# Fitting a minibinder to an archaeal SprT-like protein

The site on this archaeal SprT-like domain-containing protein posed a mixed chemical problem. Its helices displayed hydrophobic side chains among polar and charged ones, and a neighbouring glycine-containing loop exposed its backbone. A partner covering such a surface displaces water from both kinds of group, which is favorable for the hydrophobic ones but costly for any polar group left without a hydrogen bond.

Target sequence: MKMTTKIDIENIKSKVIDLTKVDSIKILTKKIRAIAYYDWEKDLIVINEDIFKNVSEDCLTYIIVHEVIHKLTNTKGHGAKFLNKLLSIYSMDEITKYETEIYSAIQKSNLRTKLL

Starting binder, a helical protein of 90 residues: MSPYELAKAQLLYALQRVKNHMELGLLDKKKMKDALKDLYDILKSNKKFPPTKKHKKMIKEVAKTKDPKEYYEKFKPLIDDLIEYAKKLN

This is the structural model for those sequences.
Amino acid sequence: MKMTTKIDIENIKSKVIDLTKVDSIKILTKKIRAIAYYDWEKDLIVINEDIFKNVSEDCLTYIIVHEVIHKLTNTKGHGAKFLNKLLSIYSMDEITKYETEIYSAIQKSNLRTKLL
Amino acid sequence: MSPYELAKAQLLYALQRVKNHMELGLLDKKKMKDALKDLYDILKSNKKFPPTKKHKKMIKEVAKTKDPKEYYEKFKPLIDDLIEYAKKLN
């Protein structure tokens, strides 16, 4: 597993901490078959490195918050408990914007072959 | 935001995310099952949703399917149909 040098990752961590009120977060980028996930055993957020490189900083903040919410709500899925928390942080318009940006990044890259 | 407006937003979010991930090939059978449970729970959560008996029945039918290929073949039309249902919500 490779721990990469993070470009401006501390600014992103600060924004995530402000939005979610967690004490700290640990982030790793690597090649994975998902956009991101929360590793419960390691208390670690894992982000697809190709997504990390191809989305805006605000969209990356959104992706990380999304995974932190799984931790905060103790949820693995996207049920009402998860979505109540997400909607308390982001408006539906913001969520739509960021989900669209993620989808566009995947469509414009080799990610579809690797993720499929 | 009213309880109904929240439930509608939750439905739209769930459907948007599922459709995007489905089109990108990011869903296996387990993830499809989790999505159906979430959708069923949202549809059940608020009585102001227009009648959805058809969709609840379709969810149960897909959920009992064992073969992953058949599961997806039933899952996709269900999601498309639910998206059309959601577009008509006030």

All structures and binding outcomes here were computed, and none was measured. Each design made one replacement in the binder and was compared with the working design, the best one up to that point.

## 1. Tyr4Phe

Tyr4, in binder helix 1, had no lasting contact with the target, and phenylalanine removed its hydroxyl. Once Tyr4Phe was introduced, the binder was predicted to bind more tightly.

Phe4 did not engage the target either. Elsewhere, binder Ala9 met target Met92, binder Asp38 met target Gly77, and binder Asp41 gained a hydrogen bond to the backbone of target Ala80. The benefit may therefore have been indirect. The replacement was carried forward.

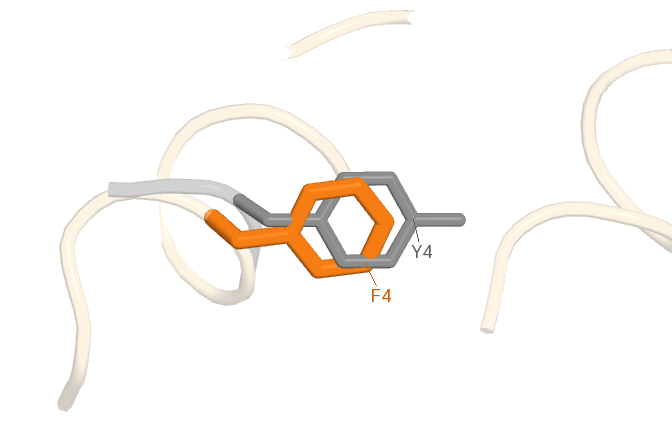
Tyr4Phe, with the old side chain gray and the new one orange; target residues, blue in these close-ups, were too distant to draw. Here and below, any dashes link polar atoms that lie close in one sampled model; the description keeps to bonds found in a majority of the models.

## 2. Met22Tyr

Binder Met22, in helix 1 and without a stable target partner, became tyrosine. With the binder carrying Met22Tyr, its predicted affinity rose sharply.

Tyr22 found no partner either, while binder Glu23 lost its hydrogen bond to target Tyr103 and binder Asp38 left target Gly77. These contacts did not explain the gain. Tyr22 joined Phe4 in the working design.

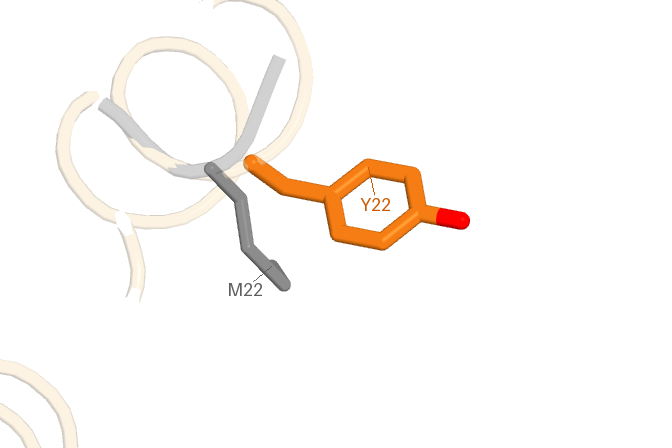
Met22Tyr, with no target residue near enough to be drawn.

## 3. Ser45Asp

Ser45, in binder helix 2, only grazed target Ala80. For Ser45Asp, the model expected binding to fall steeply.

The binder could no longer be placed reliably. A larger, charged side chain may have been hard to accommodate at this edge of the interface. Ser45 stayed.

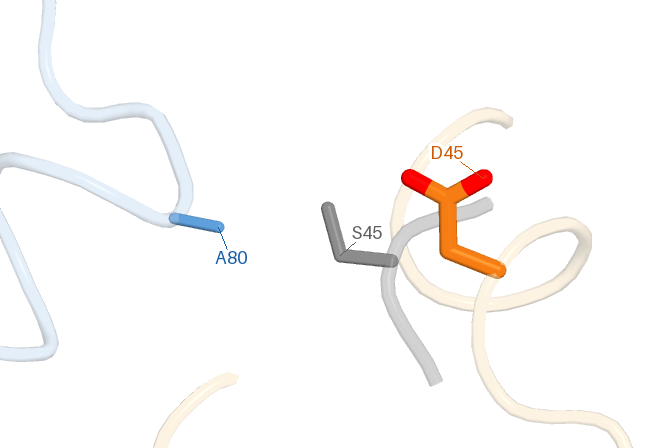
Ser45Asp beside target Ala80.

## 4. Asp41Pro

Binder Asp41, in helix 2, was hydrogen-bonded to the backbone of target Ala80. Once Asp41Pro was introduced, the design became a far weaker binder in the prediction.

No dependable bound arrangement emerged. Proline lacks aspartate's hydrogen-bonding side chain and tends to disrupt helices, and either property could have contributed. The replacement was dropped.

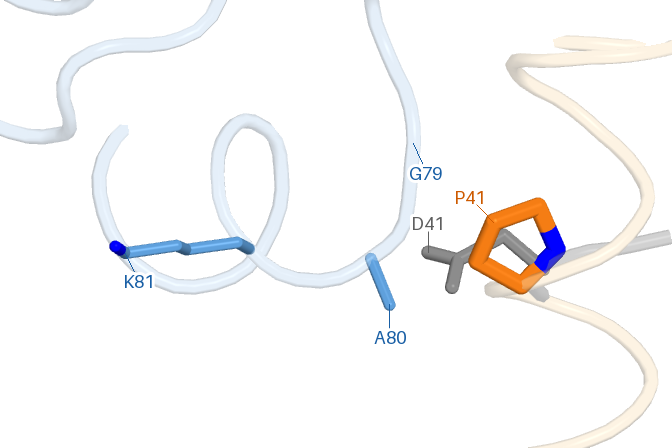
Asp41Pro laid onto the earlier design's pose, with target Gly79, Ala80 and Lys81.

## 5. Val62Ile

Val62, in binder helix 3, made no persistent target contact, and isoleucine added one carbon. With Val62Ile in place, computed affinity dropped sharply.

Ile62 also stayed off the target, and binder Ala9 lost contact with target Leu87. The extra bulk may have disturbed the binder's own packing, but the contacts gave no clear cause. Valine was retained.

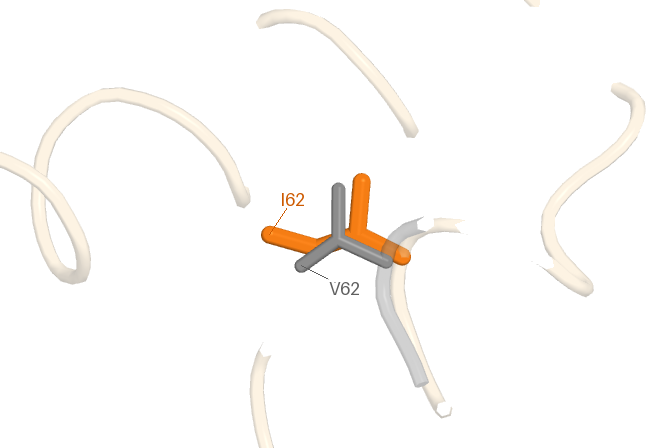
Val62Ile, with the old binder laid onto the new pose and no target residue within drawing range.

## 6. Asp41Lys

Lysine reversed the charge of binder Asp41, which bonded to the backbone of target Ala80. For Asp41Lys, the model expected a large fall in binding.

Lys41 held no regular contact. Binder Gln10 left target Ala80, and binder Leu6 and Ala9 left target Leu87, which binder Met1 now touched. Neither lysine nor proline can accept a hydrogen bond through its side chain, a plausible common cause of their losses. Asp41 remained.

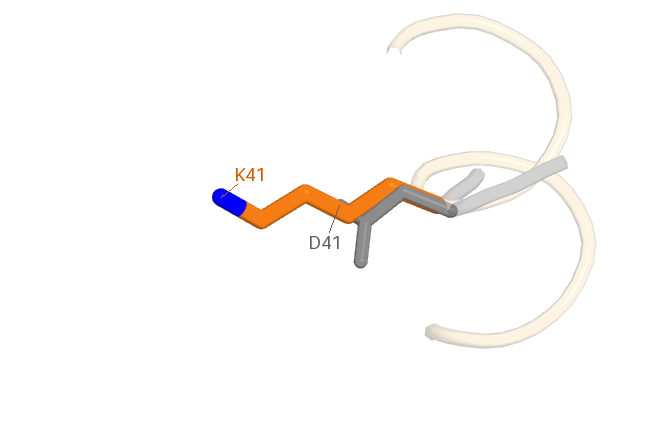
Asp41Lys, with the old binder laid onto the new pose and no target residue close enough to show.

## 7. Arg17Lys

Binder Arg17, in helix 1, lay against target His78. Once Arg17Lys was introduced, predicted binding became much weaker.

Lys17 only brushed target Glu99, the binder shifted, and its Gln10 lost a hydrogen bond to target Asn84. Since the charge was conserved, arginine's reach and flat guanidinium group probably mattered for meeting the histidine ring. Arginine was kept.

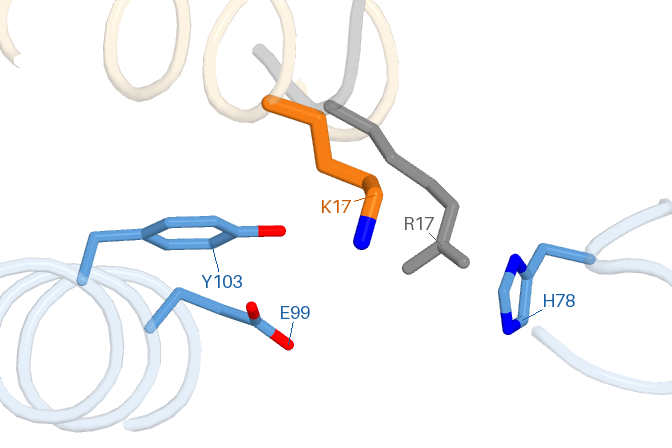
Arg17Lys with target His78, Glu99 and Tyr103.

## 8. Tyr13Phe

Binder Tyr13, in helix 1, hydrogen-bonded to target His66 and nestled among target His78, Leu83, Leu86, Met92 and Ile95. When the binder carried Tyr13Phe, its modelled affinity fell a long way.

Its position on the target became uncertain. Only the hydroxyl had been removed, which suggested that the bond to His66 was important within this largely hydrophobic pocket. The working design was unchanged.

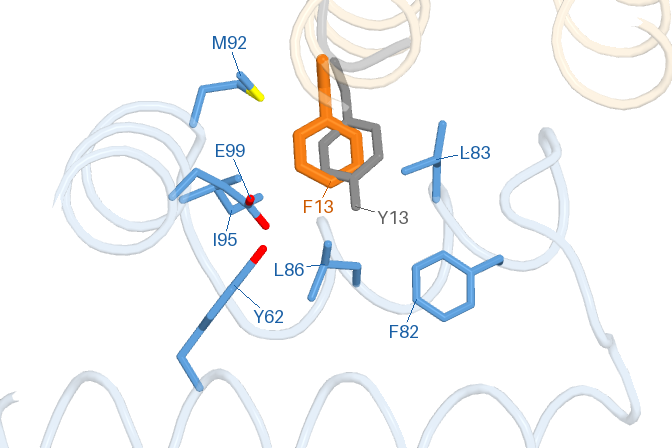
Tyr13Phe among target residues including Leu83, Leu86, Met92 and Ile95.

## 9. Asp38Glu

Binder Asp38, in helix 2, rested on target His78 and Gly79 and hydrogen-bonded to the backbone of both. For Asp38Glu, the model expected binding to fall greatly.

Glu38 had no lasting hold on the target. Binder Arg17 gained a salt bridge to target Glu99, but binder Gln10 and Tyr13 lost target Asn84 and Leu86, respectively. One extra methylene probably put the carboxylate out of register with the loop backbone. Aspartate stayed.

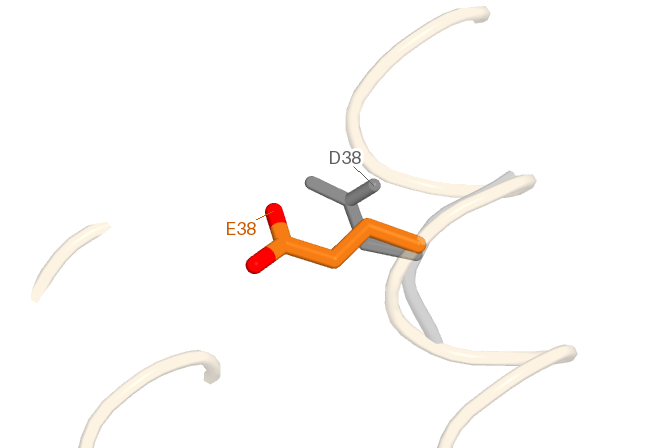
Asp38Glu, with the old binder laid onto the new pose and no target residue near enough to draw.

## 10. Gln10Tyr

Binder Gln10, in helix 1, touched target Ala80 and Leu83 and hydrogen-bonded to target Asn84. Once Gln10Tyr was introduced, the binder was predicted to bind far more weakly.

The model settled on no reliable complex. A rigid ring may have been too bulky for a place where a slim, flexible amide had supplied both packing and a hydrogen bond. The design was set aside.

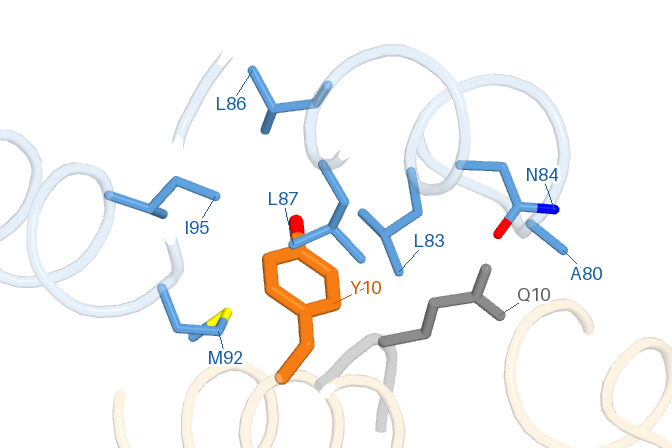
Gln10Tyr with target residues including Ala80, Leu83, Asn84 and Leu87.

## 11. Leu24His

Leu24, in binder helix 1, sat against target Tyr103, Ile106, Gln107 and Arg112. With the binder carrying Leu24His, its expected affinity fell sharply.

His24 kept Tyr103 and Gln107 but lost Ile106 and Arg112, and the binder shifted, breaking the bond between its Gln10 and target Asn84. A flat, more polar ring seemed a poor substitute for leucine's branched shape. Leu24 was retained.

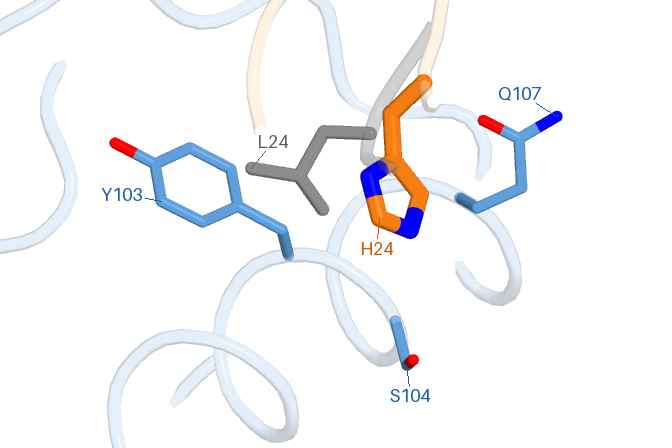
Leu24His with target Tyr103, Ser104 and Gln107, the old binder laid onto the new pose.

## 12. Tyr13Ser

Serine kept a hydroxyl but removed the ring of binder Tyr13, which filled the hydrophobic pocket and bonded to target His66. For Tyr13Ser, the model expected a steep loss of binding.

No trustworthy placement was found. Serine was presumably too short either to fill the pocket or to bring its hydroxyl to the histidine. Tyrosine stayed.

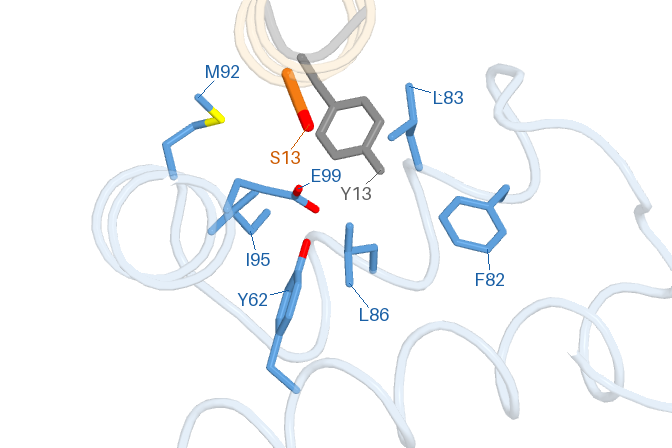
Tyr13Ser among target residues including Phe82, Leu83, Met92 and Ile95.

## 13. Ser45Leu

Binder Ser45, in glancing contact with target Ala80, was replaced by hydrophobic leucine. Once Ser45Leu was introduced, computed binding became far weaker.

Leu45 made no stable contact. Binder Leu6 and Ala9 left target Leu87, and binder Gln10 lost target Asn84, although binder Arg17 paired with target Glu99. Aspartate and leucine had both fared badly, so size was a likelier cause than charge. The replacement was discarded.

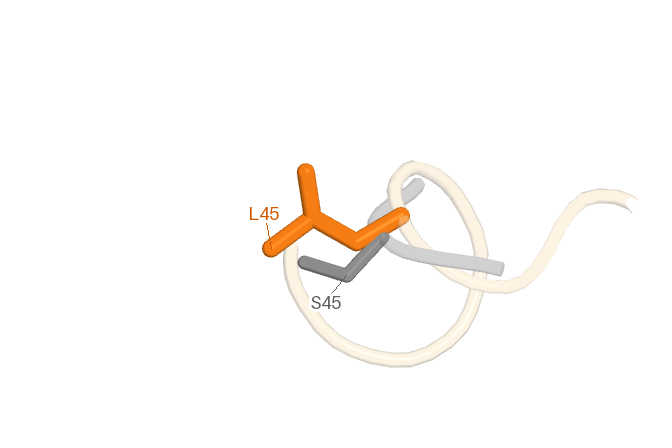
Ser45Leu, with the old binder laid onto the new pose and no target residue close enough to appear.

## 14. Tyr13Arg

Arginine replaced binder Tyr13, the partner of target His66 and the surrounding pocket. With Tyr13Arg in the binder, predicted affinity dropped greatly.

The bound arrangement was again uncertain. Arginine offered length and hydrogen-bonding groups, but burying its charge among hydrophobic residues was probably costly. Like phenylalanine and serine, it lacked the combination of ring and hydroxyl. Tyr13 remained.

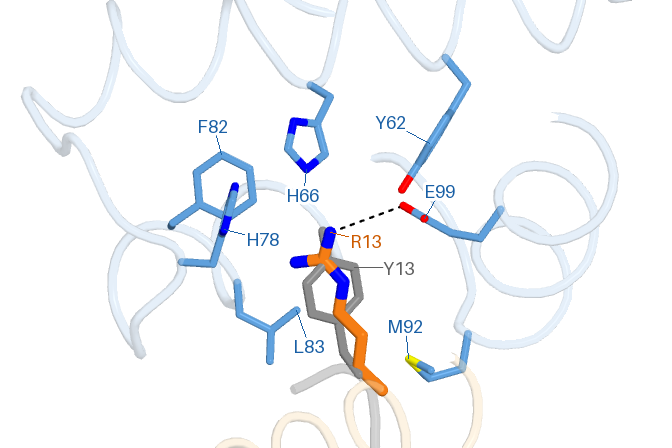
Tyr13Arg with target residues including His66, His78, Leu83 and Glu99.

## 15. Leu24Phe

Phenylalanine enlarged binder Leu24, which touched target Tyr103, Ile106, Gln107 and Arg112. For Leu24Phe, the model expected binding to fall markedly.

Phe24 met target Tyr103, Ser104 and Gln107 but, like histidine, lost Ile106 and Arg112 as the binder shifted. Hydrophobicity alone was apparently insufficient, and this patch seemed to prefer a branched aliphatic chain to a ring. Leucine was kept.

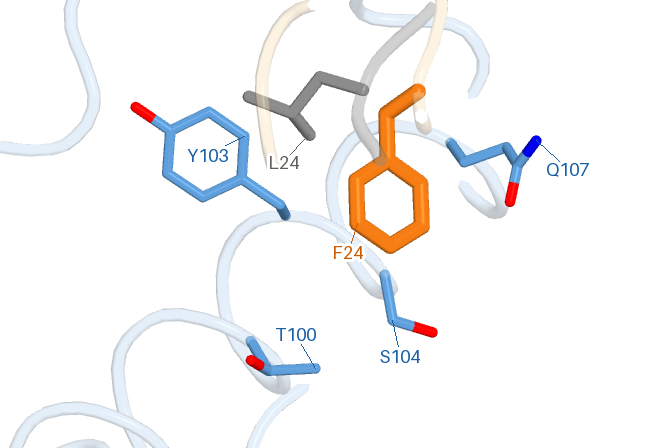
Leu24Phe with target Thr100, Tyr103, Ser104 and Gln107, the old binder laid onto the new pose.

## 16. Asp80Gln

Asp80, in binder helix 4, had no regular target contact, and glutamine removed its charge. Once Asp80Gln was introduced, the design became a tighter binder in the model.

Gln80 also stayed off the interface. Binder Gln16 gained contact with target Thr96, while binder Leu6 lost target Leu87. Glutamine generally suits helices better than aspartate and may have steadied the fold, though the contacts did not establish this. The replacement entered the working design.

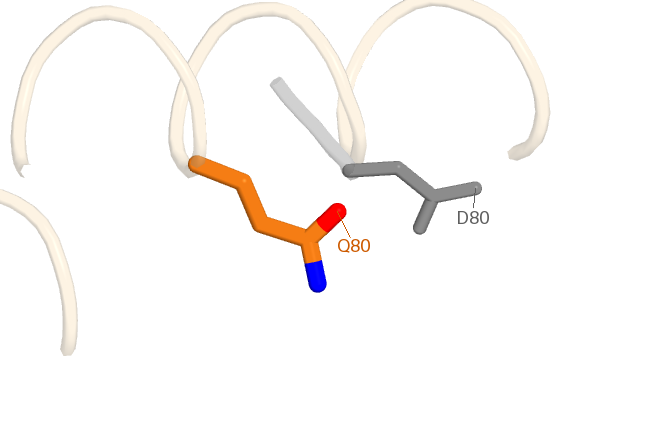
Asp80Gln, with the old binder laid onto the new pose and no target residue within drawing range.

## 17. Leu12Arg

Binder Leu12, in helix 1, only skimmed target Met92. With the binder carrying Leu12Arg, its predicted affinity held roughly steady.

Arg12 lay against Met92 and formed a salt bridge with target Asp93, and binder Asp38 gained contact with target Gly79. The cost of desolvating and ordering a long, charged side chain may have offset these additions. The replacement was not carried forward.

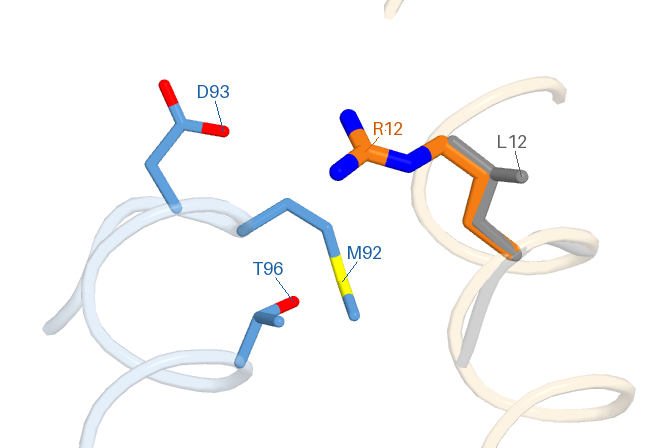
Leu12Arg with target Met92, Asp93 and Thr96.

## The final design and the target's preferences

The best design combined Tyr4Phe, Met22Tyr and Asp80Gln. It was predicted to bind far better than the start, with a confidently modelled interface.

Final sequence: MSPFELAKAQLLYALQRVKNHYELGLLDKKKMKDALKDLYDILKSNKKFPPTKKHKKMIKEVAKTKDPKEYYEKFKPLIQDLIEYAKKLN

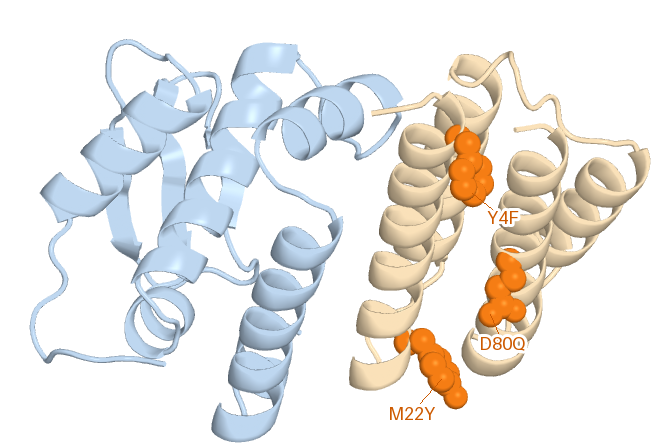
The whole final complex, with the target pale blue, the binder pale orange and the side chains that differ from the start as orange spheres.

Along binder helix 1, the predictions favored tyrosine at 13, with its ring in the hydrophobic pocket and its hydroxyl at target His66. They also favored a slim amide at 10 for target Leu83 and Asn84, arginine at 17 against target His78, and leucine at 24 for the patch around target Tyr103 and Ile106. On helix 2, they favored aspartates at 38 and 41 to bond to the target backbone at His78 and Ala80, and a small serine at 45.

The predictions argued against rings at binder positions 10 and 24, added bulk at 45, and proline or lysine at 41. Even conservative replacements at 13, 17, 38 and the non-contacting 62 were costly, and an added salt bridge at 12 brought no clear gain. All three retained replacements lay at positions without lasting target contact, so the predictions favored preserving the interface side chains and cautiously tuning the scaffold around them.